# Mutations in a minibinder against PxpB

The target is the bacterial 5-oxoprolinase subunit PxpB.

Target sequence: MTTPPPRMLPSGDTAITVEFGRDISDESNRRVLALDRKLKQAPIAGILETVPTYRSLLVHYDPETIGFGALSDQLTALAHTSDESETVAKRRWRIPVCYGGEHGIDLEDAAQALNITPDALVARHAAGDYRVAMIGFTPGWSYLSGLDPALAMPRRQAPRLHTPAGTISVGGIQTGIQCLAGPSGWHLLGRTPVRTYQLHREPIFLLEPGDAISFAQIDAKEFAERDDAASHGEVVAELLSA

Starting binder: GEEEELIKIYGALLSKKFGDESEEELYEKAEKALENPENDDEYEAFVRMSALAYIEFKKLIRKR

Modelled complex:
Amino acid sequence: MTTPPPRMLPSGDTAITVEFGRDISDESNRRVLALDRKLKQAPIAGILETVPTYRSLLVHYDPETIGFGALSDQLTALAHTSDESETVAKRRWRIPVCYGGEHGIDLEDAAQALNITPDALVARHAAGDYRVAMIGFTPGWSYLSGLDPALAMPRRQAPRLHTPAGTISVGGIQTGIQCLAGPSGWHLLGRTPVRTYQLHREPIFLLEPGDAISFAQIDAKEFAERDDAASHGEVVAELLSA
Amino acid sequence: GEEEELIKIYGALLSKKFGDESEEELYEKAEKALENPENDDEYEAFVRMSALAYIEFKKLIRKR
Repeated sequence: MTTPPPRMLPSGDTAITVEFGRDISDESNRRVLALDRKLKQAPIAGILETVPTYRSLLVHYDPETIGFGALSDQLTALAHTSDESETVAKRRWRIPVCYGGEHGIDLEDAAQALNITPDALVARHAAGDYRVAMIGFTPGWSYLSGLDPALAMPRRQAPRLHTPAGTISVGGIQTGIQCLAGPSGWHLLGRTPVRTYQLHREPIFLLEPGDAISFAQIDAKEFAERDDAASHGEVVAELLSA
Repeated sequence: GEEEELIKIYGALLSKKFGDESEEELYEKAEKALENPENDDEYEAFVRMSALAYIEFKKLIRKR
């Protein structure tokens, strides 16, 4: 089956969305990340920034430097020469997660809905080989690809107005790291003490699209110790390779 | 503090991109769009505006 060419969609006056498909898939996301990597390796004059999503690349540009048509042609050519088989993440992070209890108040209900034990749910979620597919919506919110399809769950019917900072959750076919406290209808499995965004830390934004993520289970005592350290600006995630 | 103020500014940028909806309404739209990605109009509107708001936010924190 031949892969369809990407679509070049205007996004406001100063951006192009390069769309690789109409569903969330590992293949589409690999094409997004491959194009983004090519643009970082060989910058095009006029591009100001790129933002990967699950299935598209948003390209923010200066229209006084390059026009929509010319940029669209160059992006199409680059995407056409791409081989989606590139699989090696540049950076790999290990992210500590305390599952269940007060830090993952939906774990037992989610396990029951999936007809597995809470321990099996934790083991399968923590065993995932994740990639950061996109970052956005709120600072540091990191949407991950790679969730085991058996763990997919529709949103809760009764969303919560308040969920804790650092929540690790599942909604639909996605999982993610919620940096800031906020509303959510996703199922809350655990929490990480890692701040993926922190204003007075270097770096301010810890993760980048394309980073590989693995989770490591920690207990509540270790959570509290690392949470305290992170509150003082320490990066409590482990960079395994770069 | 300063971080809380920046979060309010980011919320205002999202409201500007998505309209004058409450924070709760914006979160619900986001989760529904991600749950139903085959709905191109809602999915692309959410991810595009989120990406543009994120870019504007990063410019603001670099100035500080």

All structures and binding changes described here are computed predictions, and none has been measured.

## Central helices near target R55 and F137

Y43->D/S50->I is likely a major setback. In the parent, binder Y43 lies against target R55, while binder S50 only grazes target F137; both belong to helix 3. The mutant cannot be placed reliably on the target. Losing the aromatic ring or crowding the small serine site could each be responsible.

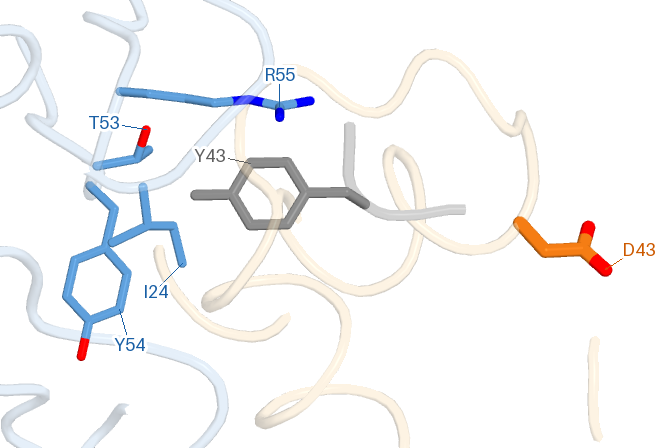
Y43->D, overlaid on the parent's pose, near target T53, Y54 and R55, with the old side chain gray, the new one orange and target residues blue. Throughout, dashed lines are the polar contacts of just the one model drawn; the text counts only contacts that most of the models share.

The A30->V mutant is predicted to bind about as well as the parent. Either side chain at this helix 2 position contacts target F137, which binder L26 now also reaches. The extra bulk seems tolerated without benefit, and alanine stays.

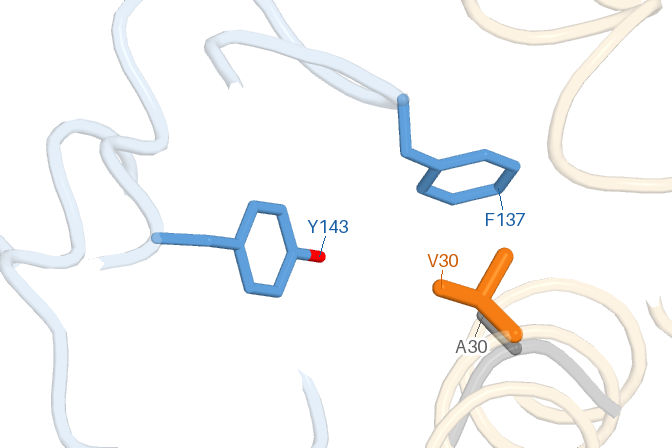
A30->V beside target F137 and Y143.

## Helix 3 and the target's strands

For R48->E, the predicted effect on binding is favorable. The arginine in helix 3 rests against target S11 and L58, whereas glutamate only brushes these and target G12. No new bond explains the gain; the site may prefer a shorter side chain or the loss of a positive charge. This mutant becomes the parent.

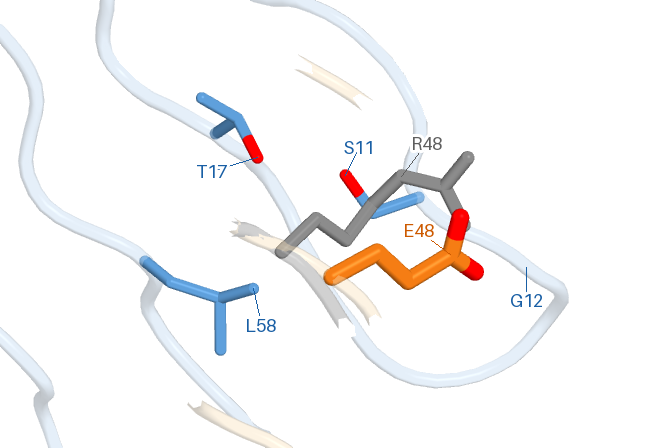
R48->E near target S11, G12 and L58.

E38->W/E48->F is likely a severe loss. In the parent, E38 in the binder's loop skims target R22, and binder E48 has only its light contacts around target L58. With aromatic rings at both sites, no dependable complex is obtained. Added bulk or lost negative charge may be the cause, at either position.

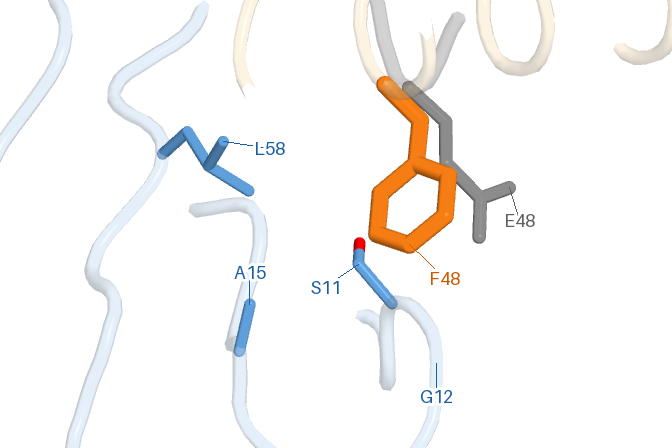
E48->F near target S11, A15 and L58.

The L52->H mutant is expected to match the parent in binding. The helix 3 leucine leans on target L58, while histidine makes only glancing contact with it and with target S11 and A15. The backbone of binder E38 also gains a hydrogen bond to target R22. The leucine contact appears dispensable, but the parent is kept.

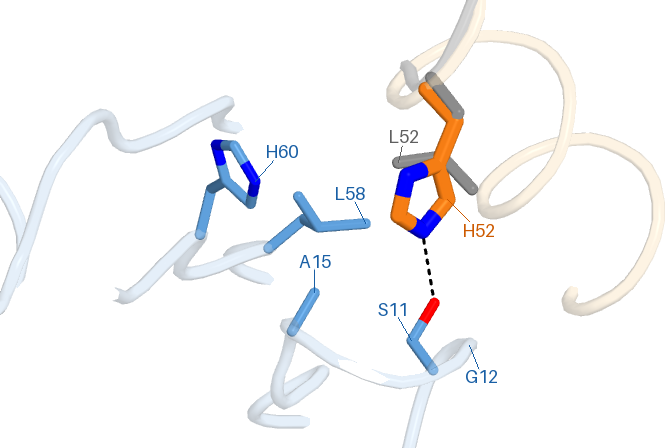
L52->H near target S11, A15 and L58.

Predicted binding improves with A51->Q. The alanine in helix 3 sits against target V51 and L58; the longer glutamine forms a hydrogen bond with target H60. Nearby contacts rearrange, with binder Y43 reaching target T53 and binder Y10 and F46 easing away from target F137. Supplying a polar partner for the histidine plausibly explains the gain, and the mutation is carried forward.

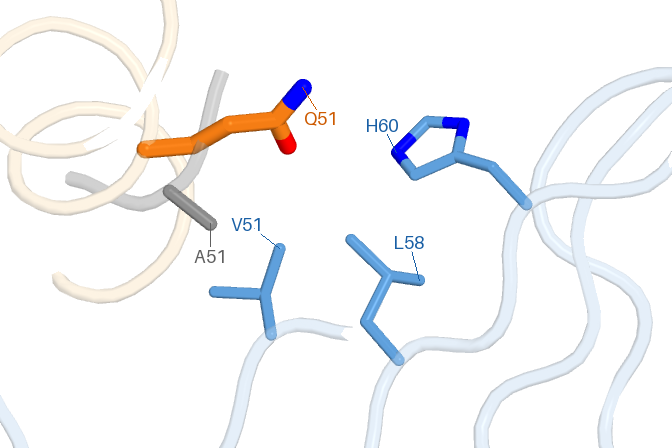
A51->Q with target V51, L58 and H60.

Y54->K is likely very damaging. Binder Y54, in helix 3, covers the nonpolar target residues I135 and P209, and the lysine mutant has no well-defined binding mode. Since this is the only mutation, the position itself is implicated. A flexible, charged side chain is presumably a poor substitute for a broad ring on this hydrophobic patch.

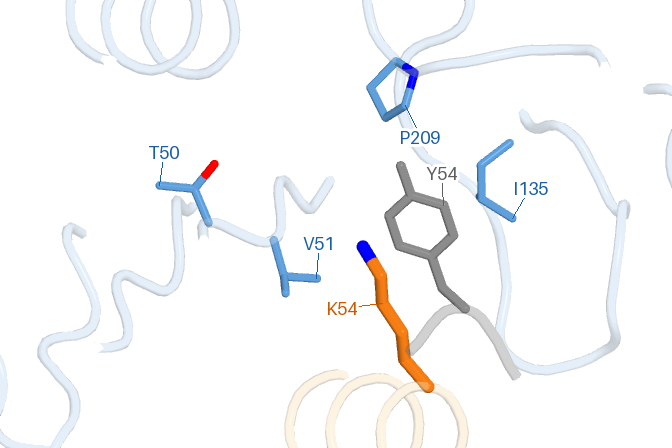
Y54->K near target V51, I135 and P209.

## Helix 2 and neighboring segments

The E3->Q/Y27->K mutant is predicted to bind better than the parent. In helix 1, position 3 trades contact with target L199 for light contact with target A165, L180 and A181. In helix 2, Y27 spans target F137, T138, G182 and P183; lysine keeps F137 and P183 and adds a hydrogen bond to the P183 backbone.

Lysine can offer both a nonpolar stem and a terminal hydrogen-bond donor, which may suit this surface, though the two mutations cannot be credited separately. Both enter the parent.

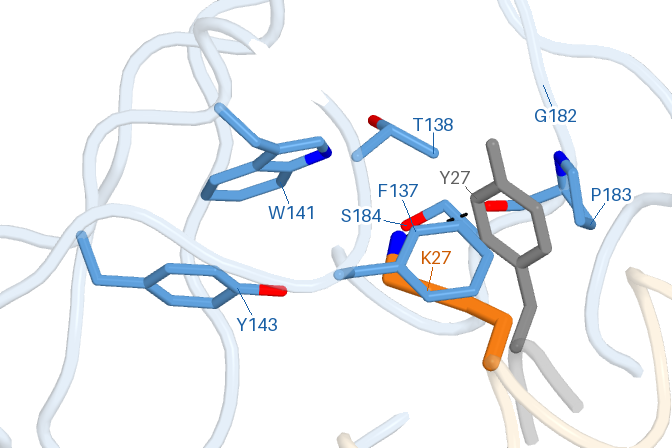
Y27->K among target F137, T138, P183 and S184.

For E35->P/E38->Q, the computed effect is strongly unfavorable. Binder E35, late in helix 2, forms a salt bridge with target R155, and the backbone of binder E38 bonds to target R22. The mutant's placement is too uncertain to assign contacts. Proline cannot make the salt bridge and may distort the helix, but the loss of charge at position 38 could also contribute.

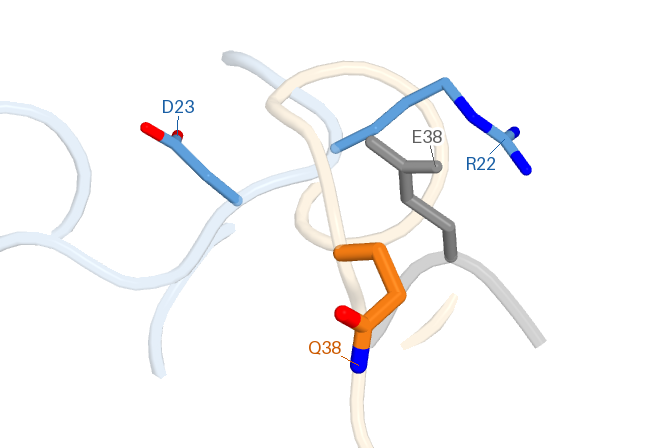
E38->Q, overlaid on the parent's pose, near target R22 and D23.

L26->M/E28->D is likely a substantial step backward. Both helix 2 residues move from marginal to closer contact: M26 lies against target F137, and D28 forms a salt bridge with target R155. Elsewhere some contacts form and others lapse, including those of binder E31 with target G185 and binder L34 with target Q174. The contacts do not clearly explain so large a decline.

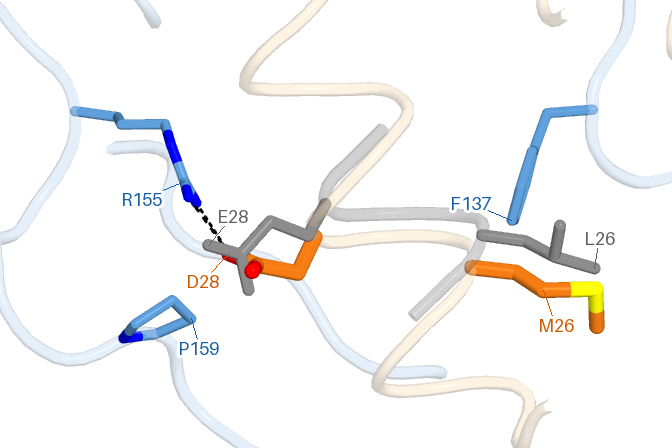
L26->M/E28->D with target F137, R155 and P159.

## Helix 3 with partners in helices 1 and 2

The E5->A/K58->G mutant is predicted to bind far worse than the parent. Binder E5, in helix 1, scarcely reaches target L199, whereas binder K58, in helix 3, rests on target F205. No credible bound arrangement emerges. Glycine removes that side-chain contact and tends to destabilize helices, making it the likelier cause, although it is not tested alone.

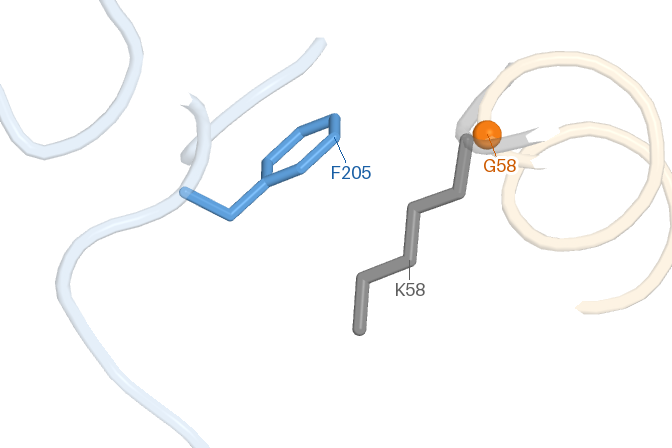
K58->G beside target F205.

Predicted binding drops sharply with E23->R/Y43->E. Binder E23, in helix 2, contacts target F137 and P183. Binder Y43 lies against target T53 and R55, hydrogen-bonding to T53 and to the backbone of target Y54. The mutant does not settle reliably on the target. As with aspartate earlier, an acid may be unable to replace the ring despite the nearby arginine, but both results involve a second mutation.

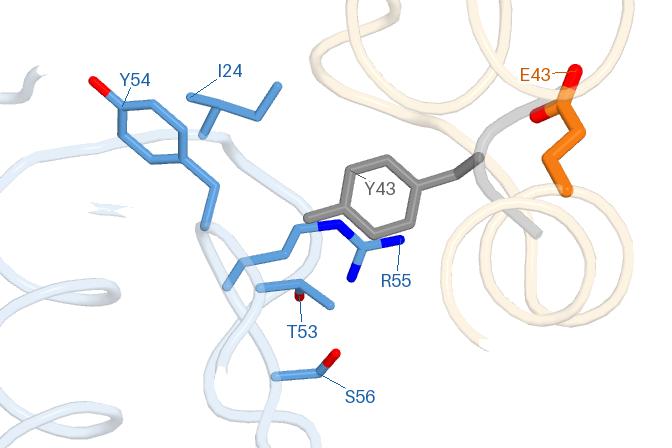
Y43->E near target T53, Y54 and R55.

E23->D/F46->Y is likely a heavy loss. The shorter D23 makes no lasting contact with the target. In helix 3, binder F46 sits against target M134 and Y143, but tyrosine leaves them and merely grazes target F137. The binder shifts, and its E31 loses a hydrogen bond to target S184. Reduced reach at position 23 or a poorly accommodated hydroxyl at position 46 could drive the movement.

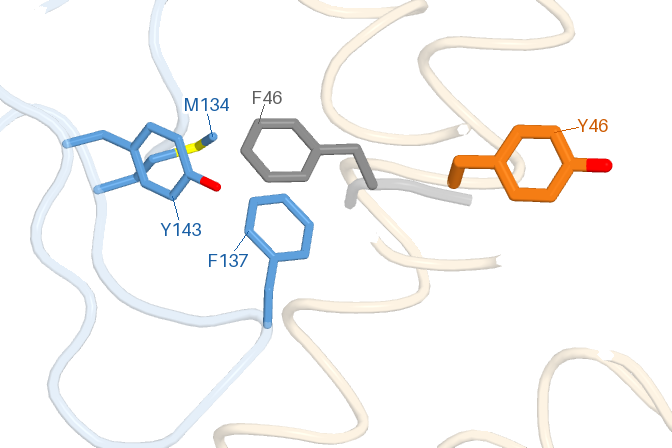
F46->Y near target M134, F137 and Y143.

The V47->W/A53->T mutant is expected to be a much poorer binder than the parent. Both sites are in helix 3, with V47 against target T53 and A53 against target G136, T138 and P139. The mutant yields no trustworthy complex. Each mutation enlarges a side chain already in contact, so crowding at one or both is a reasonable inference.

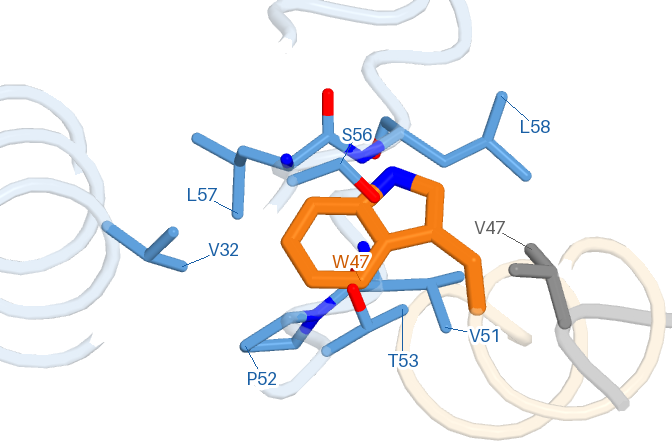
V47->W, overlaid on the parent's pose, near target P52, T53, S56 and L58.

## Helix 2 around target W186

For L34->I, the predicted effect is strongly unfavorable. Binder L34 nestles among target I24, Y54, Y143, Q174 and W186. Isoleucine loses Y143 and W186 and picks up target M134, while the binder shifts and its E23 and E24 lose their contacts with the target. The two side chains are equal in size, so this pocket apparently discriminates by shape, disfavoring a branch close to the backbone.

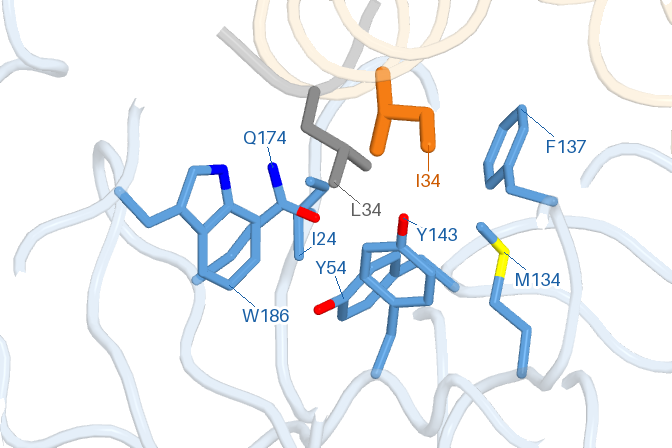
L34->I among target I24, Y54, Y143, Q174 and W186.

E31->D/E44->N is likely an improvement. In helix 2, E31 forms a salt bridge with target R155 and hydrogen bonds with target S184 and the G185 backbone. Aspartate keeps the salt bridge and bonds to target W186 instead. Binder K27 gains contact with target S184 but loses its bond to the P183 backbone.

Position 44, in helix 3, has no persistent target contact with either residue. The shorter acid at position 31 is therefore the more visible explanation, though an indirect effect of N44 is not excluded. Both mutations are retained.

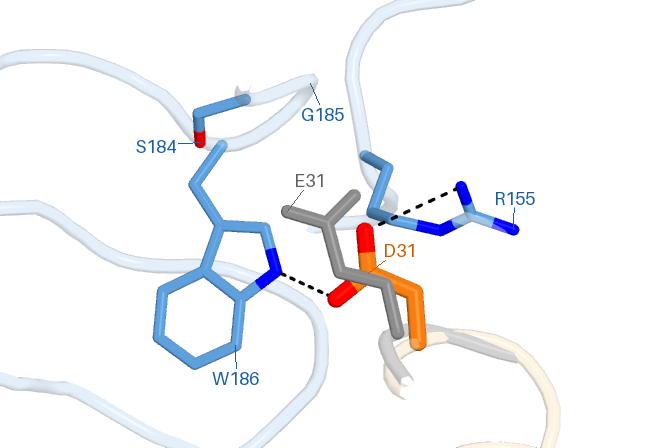
E31->D with target R155, S184, G185 and W186.

## The interface as a whole

The best design carries E3->Q/Y27->K/E31->D/E44->N/R48->E/A51->Q. It is predicted to bind far better than the starting binder, and its interface is modelled with confidence.

Final binder: GEQEELIKIYGALLSKKFGDESEEELKEKADKALENPENDDEYNAFVEMSQLAYIEFKKLIRKR

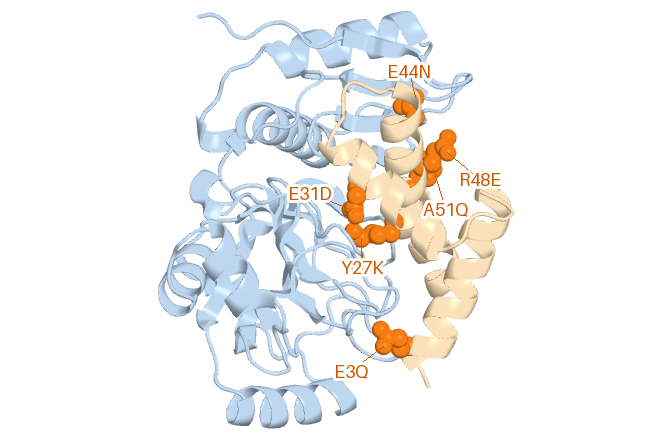
The final complex, with the target pale blue, the binder pale orange and side chains that differ from the start shown as orange spheres.

The predictions favor well-fitted hydrophobic side chains at two sites established by single mutations: binder L34 in the pocket bounded by target Y143 and W186, and binder Y54 over target I135 and P209. Paired mutations suggest, less firmly, keeping aromatic Y43 and F46, compact V47, S50 and A53, and the reach of E23 and K58 in the binder. Its Y10, F57 and I61, never varied, extend the nonpolar contacts across target F137, P139, L199 and F205.

Among polar binder residues, the predictions favor glutamine at 51 for target H60 and glutamate over arginine at 48. Lysine at 27 near target P183 and aspartate at 31 for target R155 and W186 are also favored, each alongside its companion mutation. Binder E28 and E35 provide further acidic partners for target R155. Positions 30 and 52 tolerate the substitutions tried without a predicted gain.

The predictions argue against isoleucine at binder position 34 and lysine at 54. More tentatively, they disfavor acids at 43, large rings at 38, 47 or 48, and proline or glycine within the contacting helices.